# Side chains at a nanobody–dehydrogenase interface

One leucine stands out on a helix of the target, a bacterial short subunit dehydrogenase: all three binding loops (CDRs) of the starting nanobody touch it. Nearby, the nanobody's CDR2 pairs with a target strand. All structures and outcomes here are computed, so each change in binding is a prediction rather than a measurement.

Target sequence: MNRLNEKVALVMGAGRGIGRATAKLFASEGAKVAVLSRTQTQIDAVVSEIAAAGGTAIGIRCDISEAEQILSAVDKVVTTWGAIDILVNNALDSSVVFSTVGLLPVSMTPC

Starting nanobody: QVQLQESGGGLVQPGGSLRLSCAASGTIISLNNMGWYRQAPGKERELVASILYGVIILYAESVEGRFTISRDNVKNTLYLQMNSLKPEDTAMYYCRDYNTKSWGQGTQVTVSS

Predicted structure:
Amino acid sequence: MNRLNEKVALVMGAGRGIGRATAKLFASEGAKVAVLSRTQTQIDAVVSEIAAAGGTAIGIRCDISEAEQILSAVDKVVTTWGAIDILVNNALDSSVVFSTVGLLPVSMTPC
Amino acid sequence: QVQLQESGGGLVQPGGSLRLSCAASGTIISLNNMGWYRQAPGKERELVASILYGVIILYAESVEGRFTISRDNVKNTLYLQMNSLKPEDTAMYYCRDYNTKSWGQGTQVTVSS
């Protein structure tokens, strides 16, 4: 059963290692996955792997040590898919630490 | 436009605490995309803490566990609670609104014995 069907996930550090595996797993469970990494070639490879398996992904080059790049990436995902339901921080050796991880509903809610 | 005014800085001994405030005024919608930065003499301005989309909270590794960013949307005020202060925290602290790309004028924090 697709445990993440209709969910939107943003995966940081998704270009290799555990982050790449997480992005591919989430997509195989029906999630729409934003693949974030600093390295464009890694991003392209992961997005292609997900697409080849019938999943849905977009790639975003993002230096997670830069808050405004994270904001821009979140804006792009919310604009593309309407929300973010899951945020995964897999950025090791970062000078910036996320206080919020795991399931995190984020939506564009105009007021 | 938005105007940002920081306050709450001062001289404090190592191990002490301060709470910085950033009062936002003008035409603002919310404090959902805000941050604290600092600049020590001779160094570049660096990120301290951010709130993004009202729910994503970031800290510089050097302050994680010691500093807490928060906000009061009724008072349109962003806060930075700084505990266990160290001499290396000495800097001018600035508030930033990511939506308008505005900076405050800064408030000085000095940590020395």

Numbering runs sequentially along each chain, not by an antibody scheme. Substitutions are always in the nanobody, and each candidate is compared with its parent, the best design so far.

## V55I and I57D

What follows from pairing V55I with I57D in CDR2? Predicted affinity falls. Val55 made a backbone hydrogen bond to target Thr100 and touched Leu104, whereas Ile55 has no lasting contact. Asp57 keeps the backbone bond to target Ser99 but stops packing against it. Either substitution could be responsible.

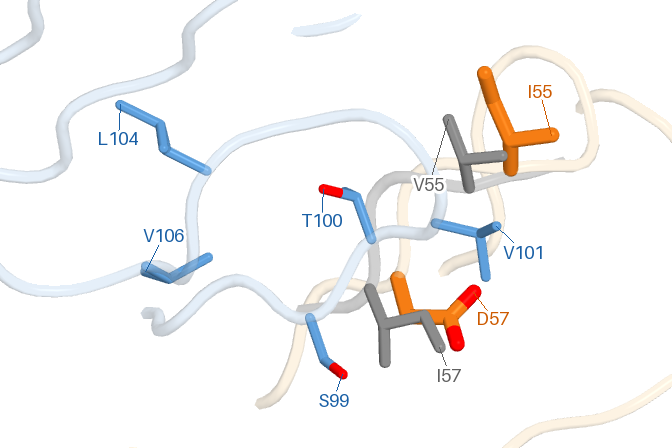
V55I and I57D near target Ser99, Thr100 and Leu104, with old side chains gray, new ones orange and target residues blue. In every panel, a dashed line is a polar contact in that particular model; the text follows the consensus of the predictions, so the two can differ.

## L58M

How does L58M in CDR2 fare? It brings a predicted gain and is carried forward. Like leucine, methionine lies against target Ala67, Ile70, Val96 and Phe98. Its longer, more flexible chain may fit better into this hydrophobic space between helix and strand.

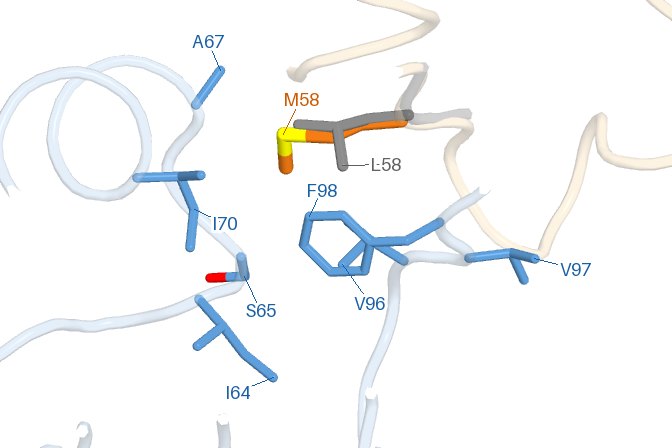
L58M among target Ala67, Ile70, Val96 and Phe98.

## V55L

What does the extra carbon of V55L do? It is predicted to weaken binding. In the new parent, Val55 touches target Val101 and shares a backbone hydrogen bond with it. Leu55 only grazes target Ser99, Thr100 and Val101, suggesting that added bulk hinders close backbone pairing.

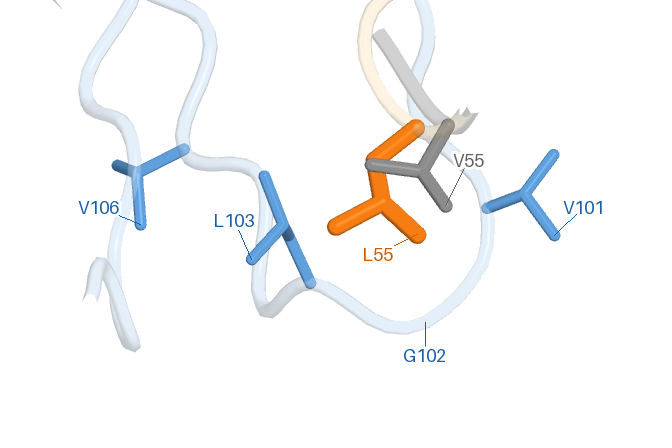
V55L beside target Val101, Leu103 and Val106.

## Y53V and I57R

How do Y53V and I57R act together in CDR2? The result is a predicted loss. Tyr53 contacted target Leu71, Val74, Asp75 and Val106, hydrogen bonding to Asp75; the small valine reaches only Val74 and Met108. Arg57 stays bonded to target Ser99 but leaves Val101, and binder Met58 loses target Ile70. The two effects cannot be separated.

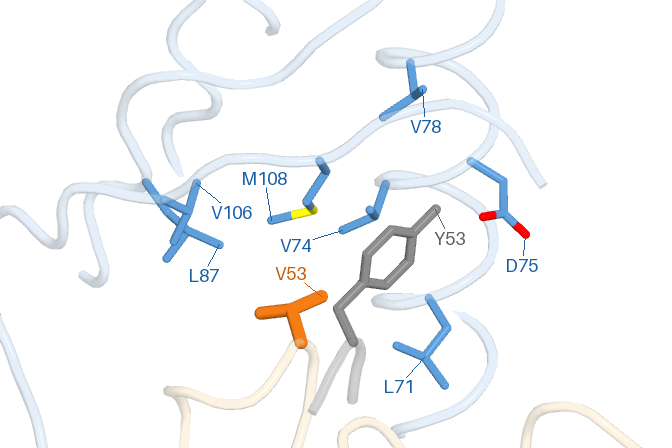
Y53V near target Leu71, Val74, Asp75 and Met108.

## R96N

What happens when R96N removes a charge from CDR3? Predicted affinity falls sharply. Arg96 formed a salt bridge with Glu68 on the target helix, while the shorter, neutral asparagine finds no stable partner. Losing that charge pair is the likely cause.

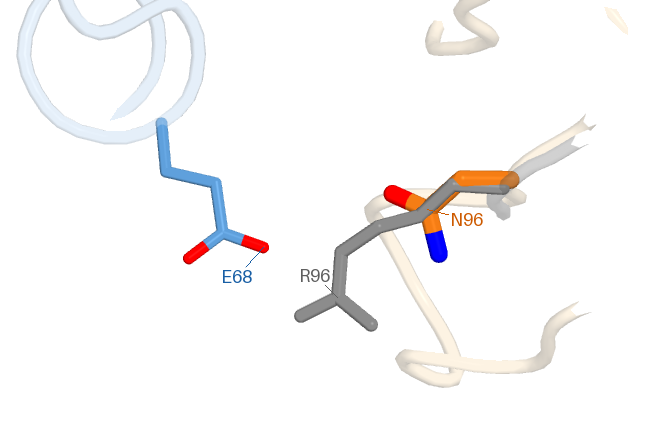
R96N with target Glu68.

## Y53W and M58H

How do the rings introduced by Y53W and M58H fare? They give a large predicted loss. Tyr53 bonded to target Asp75 and Met58 sat between helix and strand, but this candidate cannot be placed reliably. Tryptophan's bulk or histidine's polarity might be at fault.

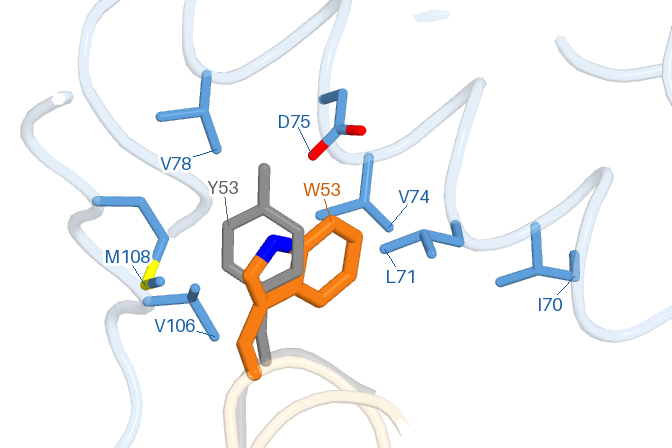
Y53W laid onto the parent's pose, near target Leu71, Val74 and Asp75.

## L52M

What does methionine do elsewhere in CDR2, as L52M? It is predicted to weaken binding greatly. Both side chains touch target Ile70 and Leu71, and the only contact lost is between binder Tyr98 and target Ala67. The contacts do not explain so large a drop.

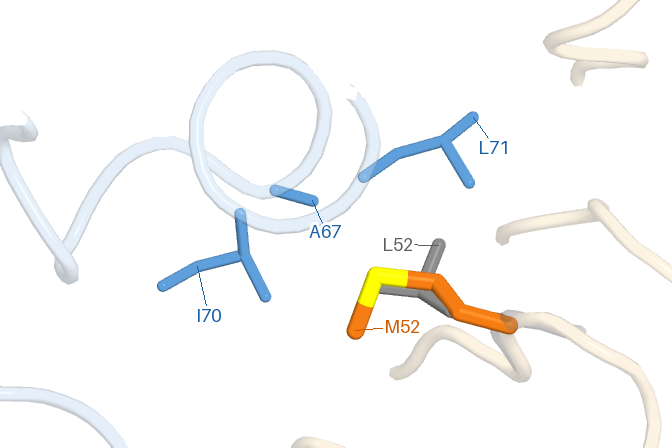
L52M beside target Ala67, Ile70 and Leu71.

## M58V

What comes of shortening a side chain with M58V? Predicted affinity drops steeply. Valine retains Val96 and Phe98 on the target strand but loses Ala67 and Ile70 on the helix, and binder Tyr53 parts from target Asp75. Valine seems too short to span both surfaces.

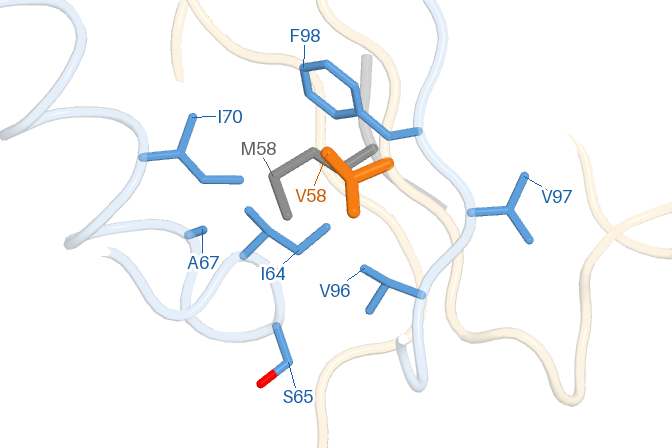
M58V among target Ala67, Ile70, Val96 and Phe98.

## S50G and G54L

How does CDR2 respond to S50G with G54L? A large predicted loss follows. Ser50 only brushed target Ala67, as Gly54 did Val101, yet the candidate has no dependable binding pose. Glycine permits unusual backbone angles, so adding one and removing another may reshape the loop.

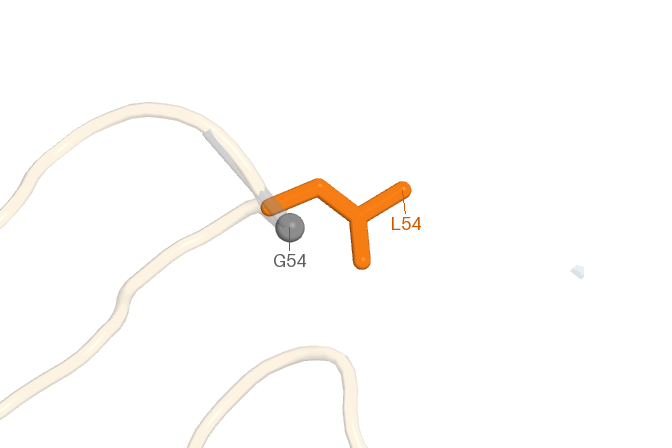
G54L, with no target residue close enough to be drawn.

## V55E

What is the effect of adding a charge with V55E? Binding is predicted to weaken greatly. Val55 packed and paired with target Val101, while the new complex is too uncertain to read. A long, charged side chain plausibly suits this nonpolar stretch poorly.

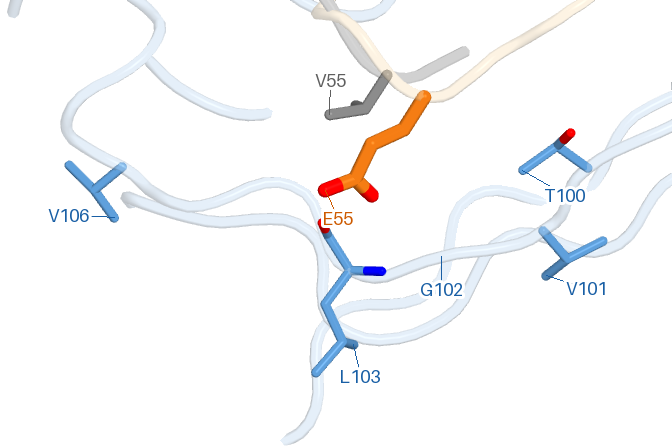
V55E near target Val101, Leu103 and Val106.

## Y59L

What if Y59L removes a ring at the end of CDR2? Predicted affinity rises, and Leu59 joins Met58 in the parent. Both tyrosine and leucine make a backbone hydrogen bond with target Val97, so the contacts leave the gain unexplained.

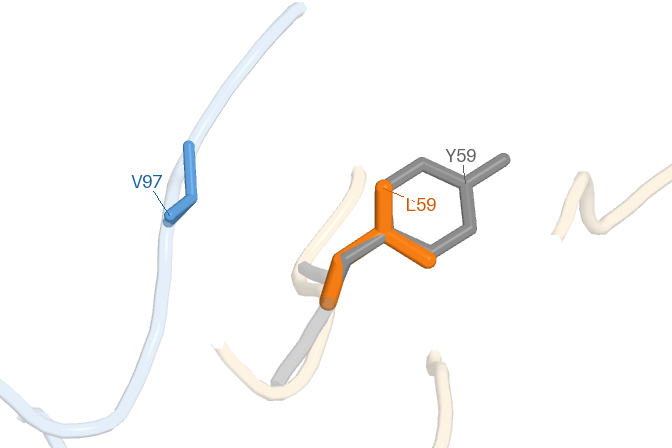
Y59L beside target Val97.

## L52P and L59E

Where do L52P and L59E lead? They produce a predicted loss. Position 52 trades target Ile70 and Leu71 for Val74, while Glu59 keeps the backbone bond to target Val97. The nanobody shifts: its Asn33 and Tyr37 gain hydrogen bonds to target Asp75 and Glu68, respectively, but its Asn33 and Tyr53 lose hydrophobic contacts on the helix. The new bonds apparently fail to compensate.

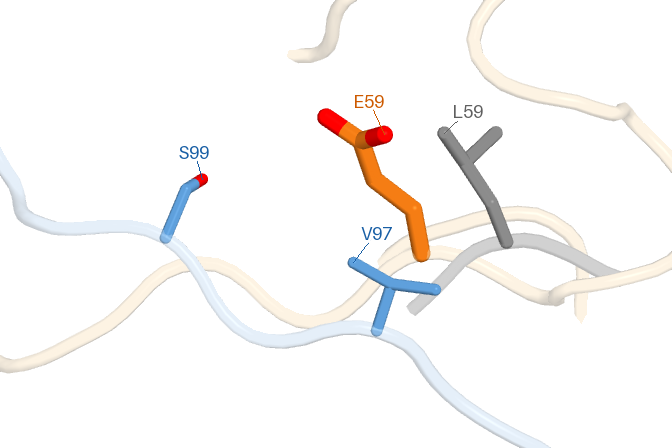
L59E near target Val97 and Ser99.

## Y98D

How does Y98D in CDR3 compare with the parent? Its predicted affinity is far lower. Tyr98 covered target Ala67, Glu68 and Leu71, and no trustworthy pose emerges with aspartate. The substitution removes a broad packing surface and may also repel target Glu68.

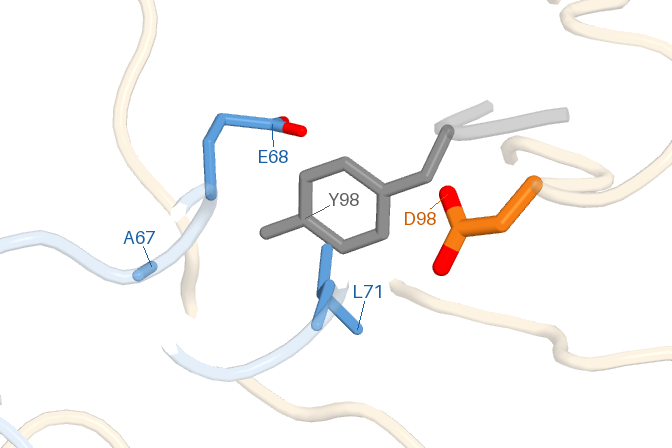
Y98D with target Ala67, Glu68 and Leu71.

## I57T

What does I57T, which keeps a branched side chain, do? It causes a large predicted loss. Ile57 paired with the backbone of target Ser99 and rested against Val101; with threonine, the nanobody's placement is uncertain. A smaller, more polar residue may support this pairing less well.

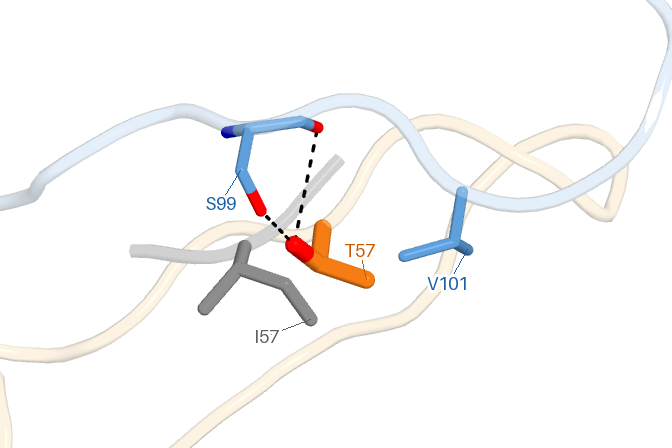
I57T beside target Ser99 and Val101.

## N32D and L52F

What results from N32D in CDR1 plus L52F? The pair is predicted to strengthen binding, and both enter the parent. Phe52 keeps target Ile70 and Leu71 and adds Ala67. Binder Tyr53 gains target Val78, while binder Ile56 loses target Leu87. Position 32 has no persistent contact before or after, so the ring's wider coverage is the likelier cause, though neither substitution is tested alone.

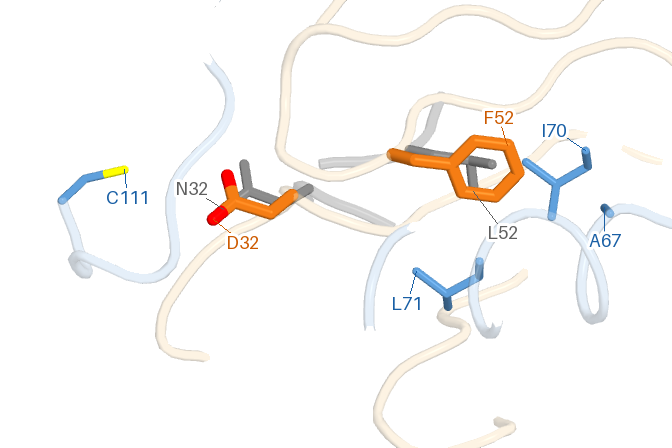
L52F and N32D, with target Ala67, Ile70 and Leu71.

## Y53R and I56M

How does the combination of Y53R and I56M fare? Predicted affinity falls. Arg53 forms a salt bridge with target Asp75 and keeps Val74 and Val78, but gives up Leu71, Val106 and Ser107. Met56, also in CDR2, keeps target Val74 and exchanges Val106 for Leu87 and Phe98. Either change could contribute.

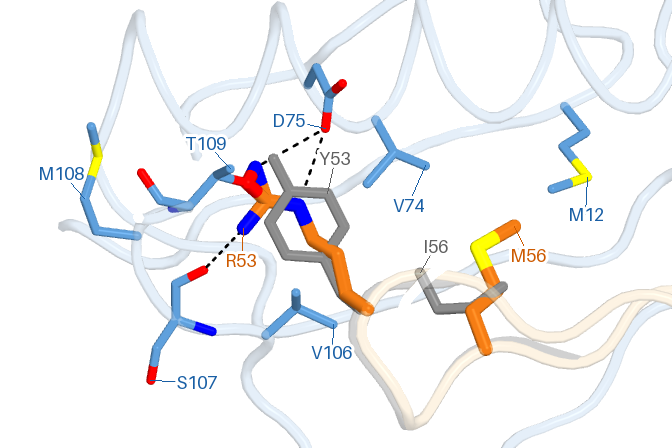
Y53R and I56M near target Val74, Asp75 and Val106.

## Y53K and L59F

What about Y53K with L59F? The predicted loss is large. Lys53 makes a salt bridge with target Asp75 but otherwise touches only Val74. Phe59 retains the backbone bond to target Val97 without the packing that Leu59 shows in this parent. Binder Val55 gains target Leu103, apparently too little to offset these losses.

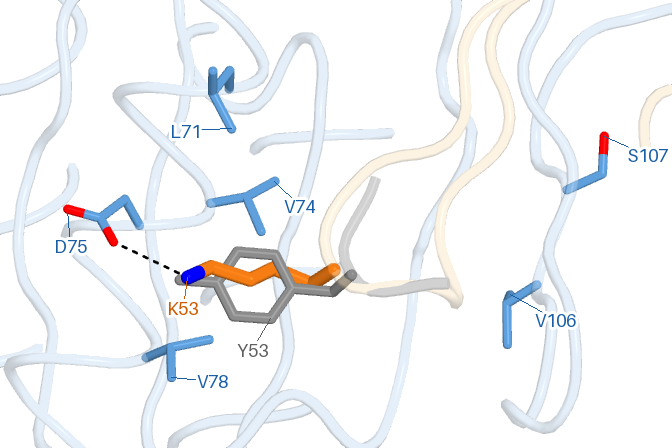
Y53K near target Leu71, Val74, Asp75 and Val78.

## Y53R

What does Y53R do alone? It is predicted to weaken binding. Arginine again pairs with target Asp75 while losing Leu71, Val106 and Ser107, and binder Val55 picks up target Leu103. The loss therefore does not require I56M, and tyrosine's broad packing and hydrogen bond seem worth more than a salt bridge here.

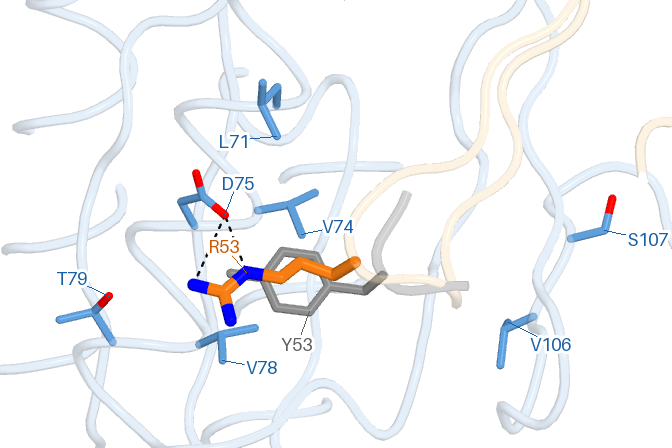
Y53R near target Val74, Asp75 and Val78.

## I57F

How does the aromatic ring of I57F fare? Predicted affinity falls sharply. Phe57 preserves the backbone bond to target Ser99 and the contact with Val101. Binder Ile56 gains target Leu87, while binder Leu59 stops packing against target Val97. The ring may disturb the paired strands, but these small changes do not account for the size of the loss.

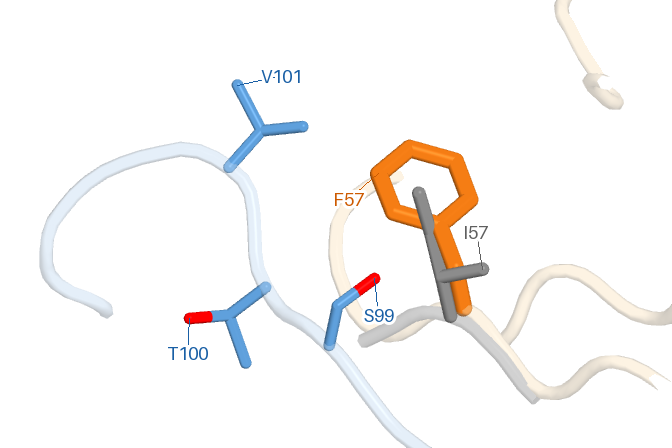
I57F beside target Ser99, Thr100 and Val101.

## The design with N32D, L52F, L58M and Y59L

The best design overall carries these four substitutions. It shows a large predicted gain over the start, and its interface is modelled with confidence.

Final nanobody: QVQLQESGGGLVQPGGSLRLSCAASGTIISLDNMGWYRQAPGKERELVASIFYGVIIMLAESVEGRFTISRDNVKNTLYLQMNSLKPEDTAMYYCRDYNTKSWGQGTQVTVSS

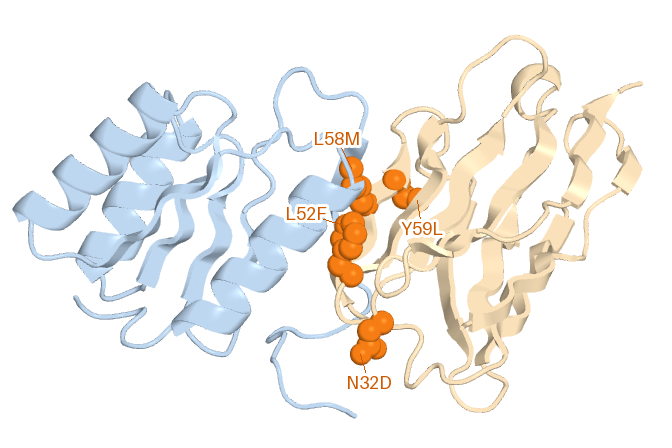
The final complex, with the target pale blue, the binder pale orange and the side chains of N32D, L52F, L58M and Y59L as orange spheres.

## What this target wants

Along the target helix, the predictions favor broad side chains: binder Phe52 and Tyr98 over target Ala67 and Leu71, and binder Tyr53 across target Leu71, Val74 and Val78, with a hydrogen bond to Asp75. They also favor Arg96 as the positive partner for target Glu68, and a long, flexible, nonpolar Met58 linking helix and strand.

Along the target strand and its flanks, they favor backbone pairing from binder positions 55, 57, 59 and 61 to target Val101, Ser99, Val97 and Ser95, respectively. The aliphatic Val55, Ile57 and Leu59 do best among the residues tried. Shape seems to matter as well as hydrophobicity, since even V55L and I57F lower predicted affinity.

The predictions argue against shortening position 58, placing methionine at 52, adding polarity or bulk at 55 or 57, removing the charge at 96, putting an acid at 98, or trading the ring of Tyr53 for a salt bridge.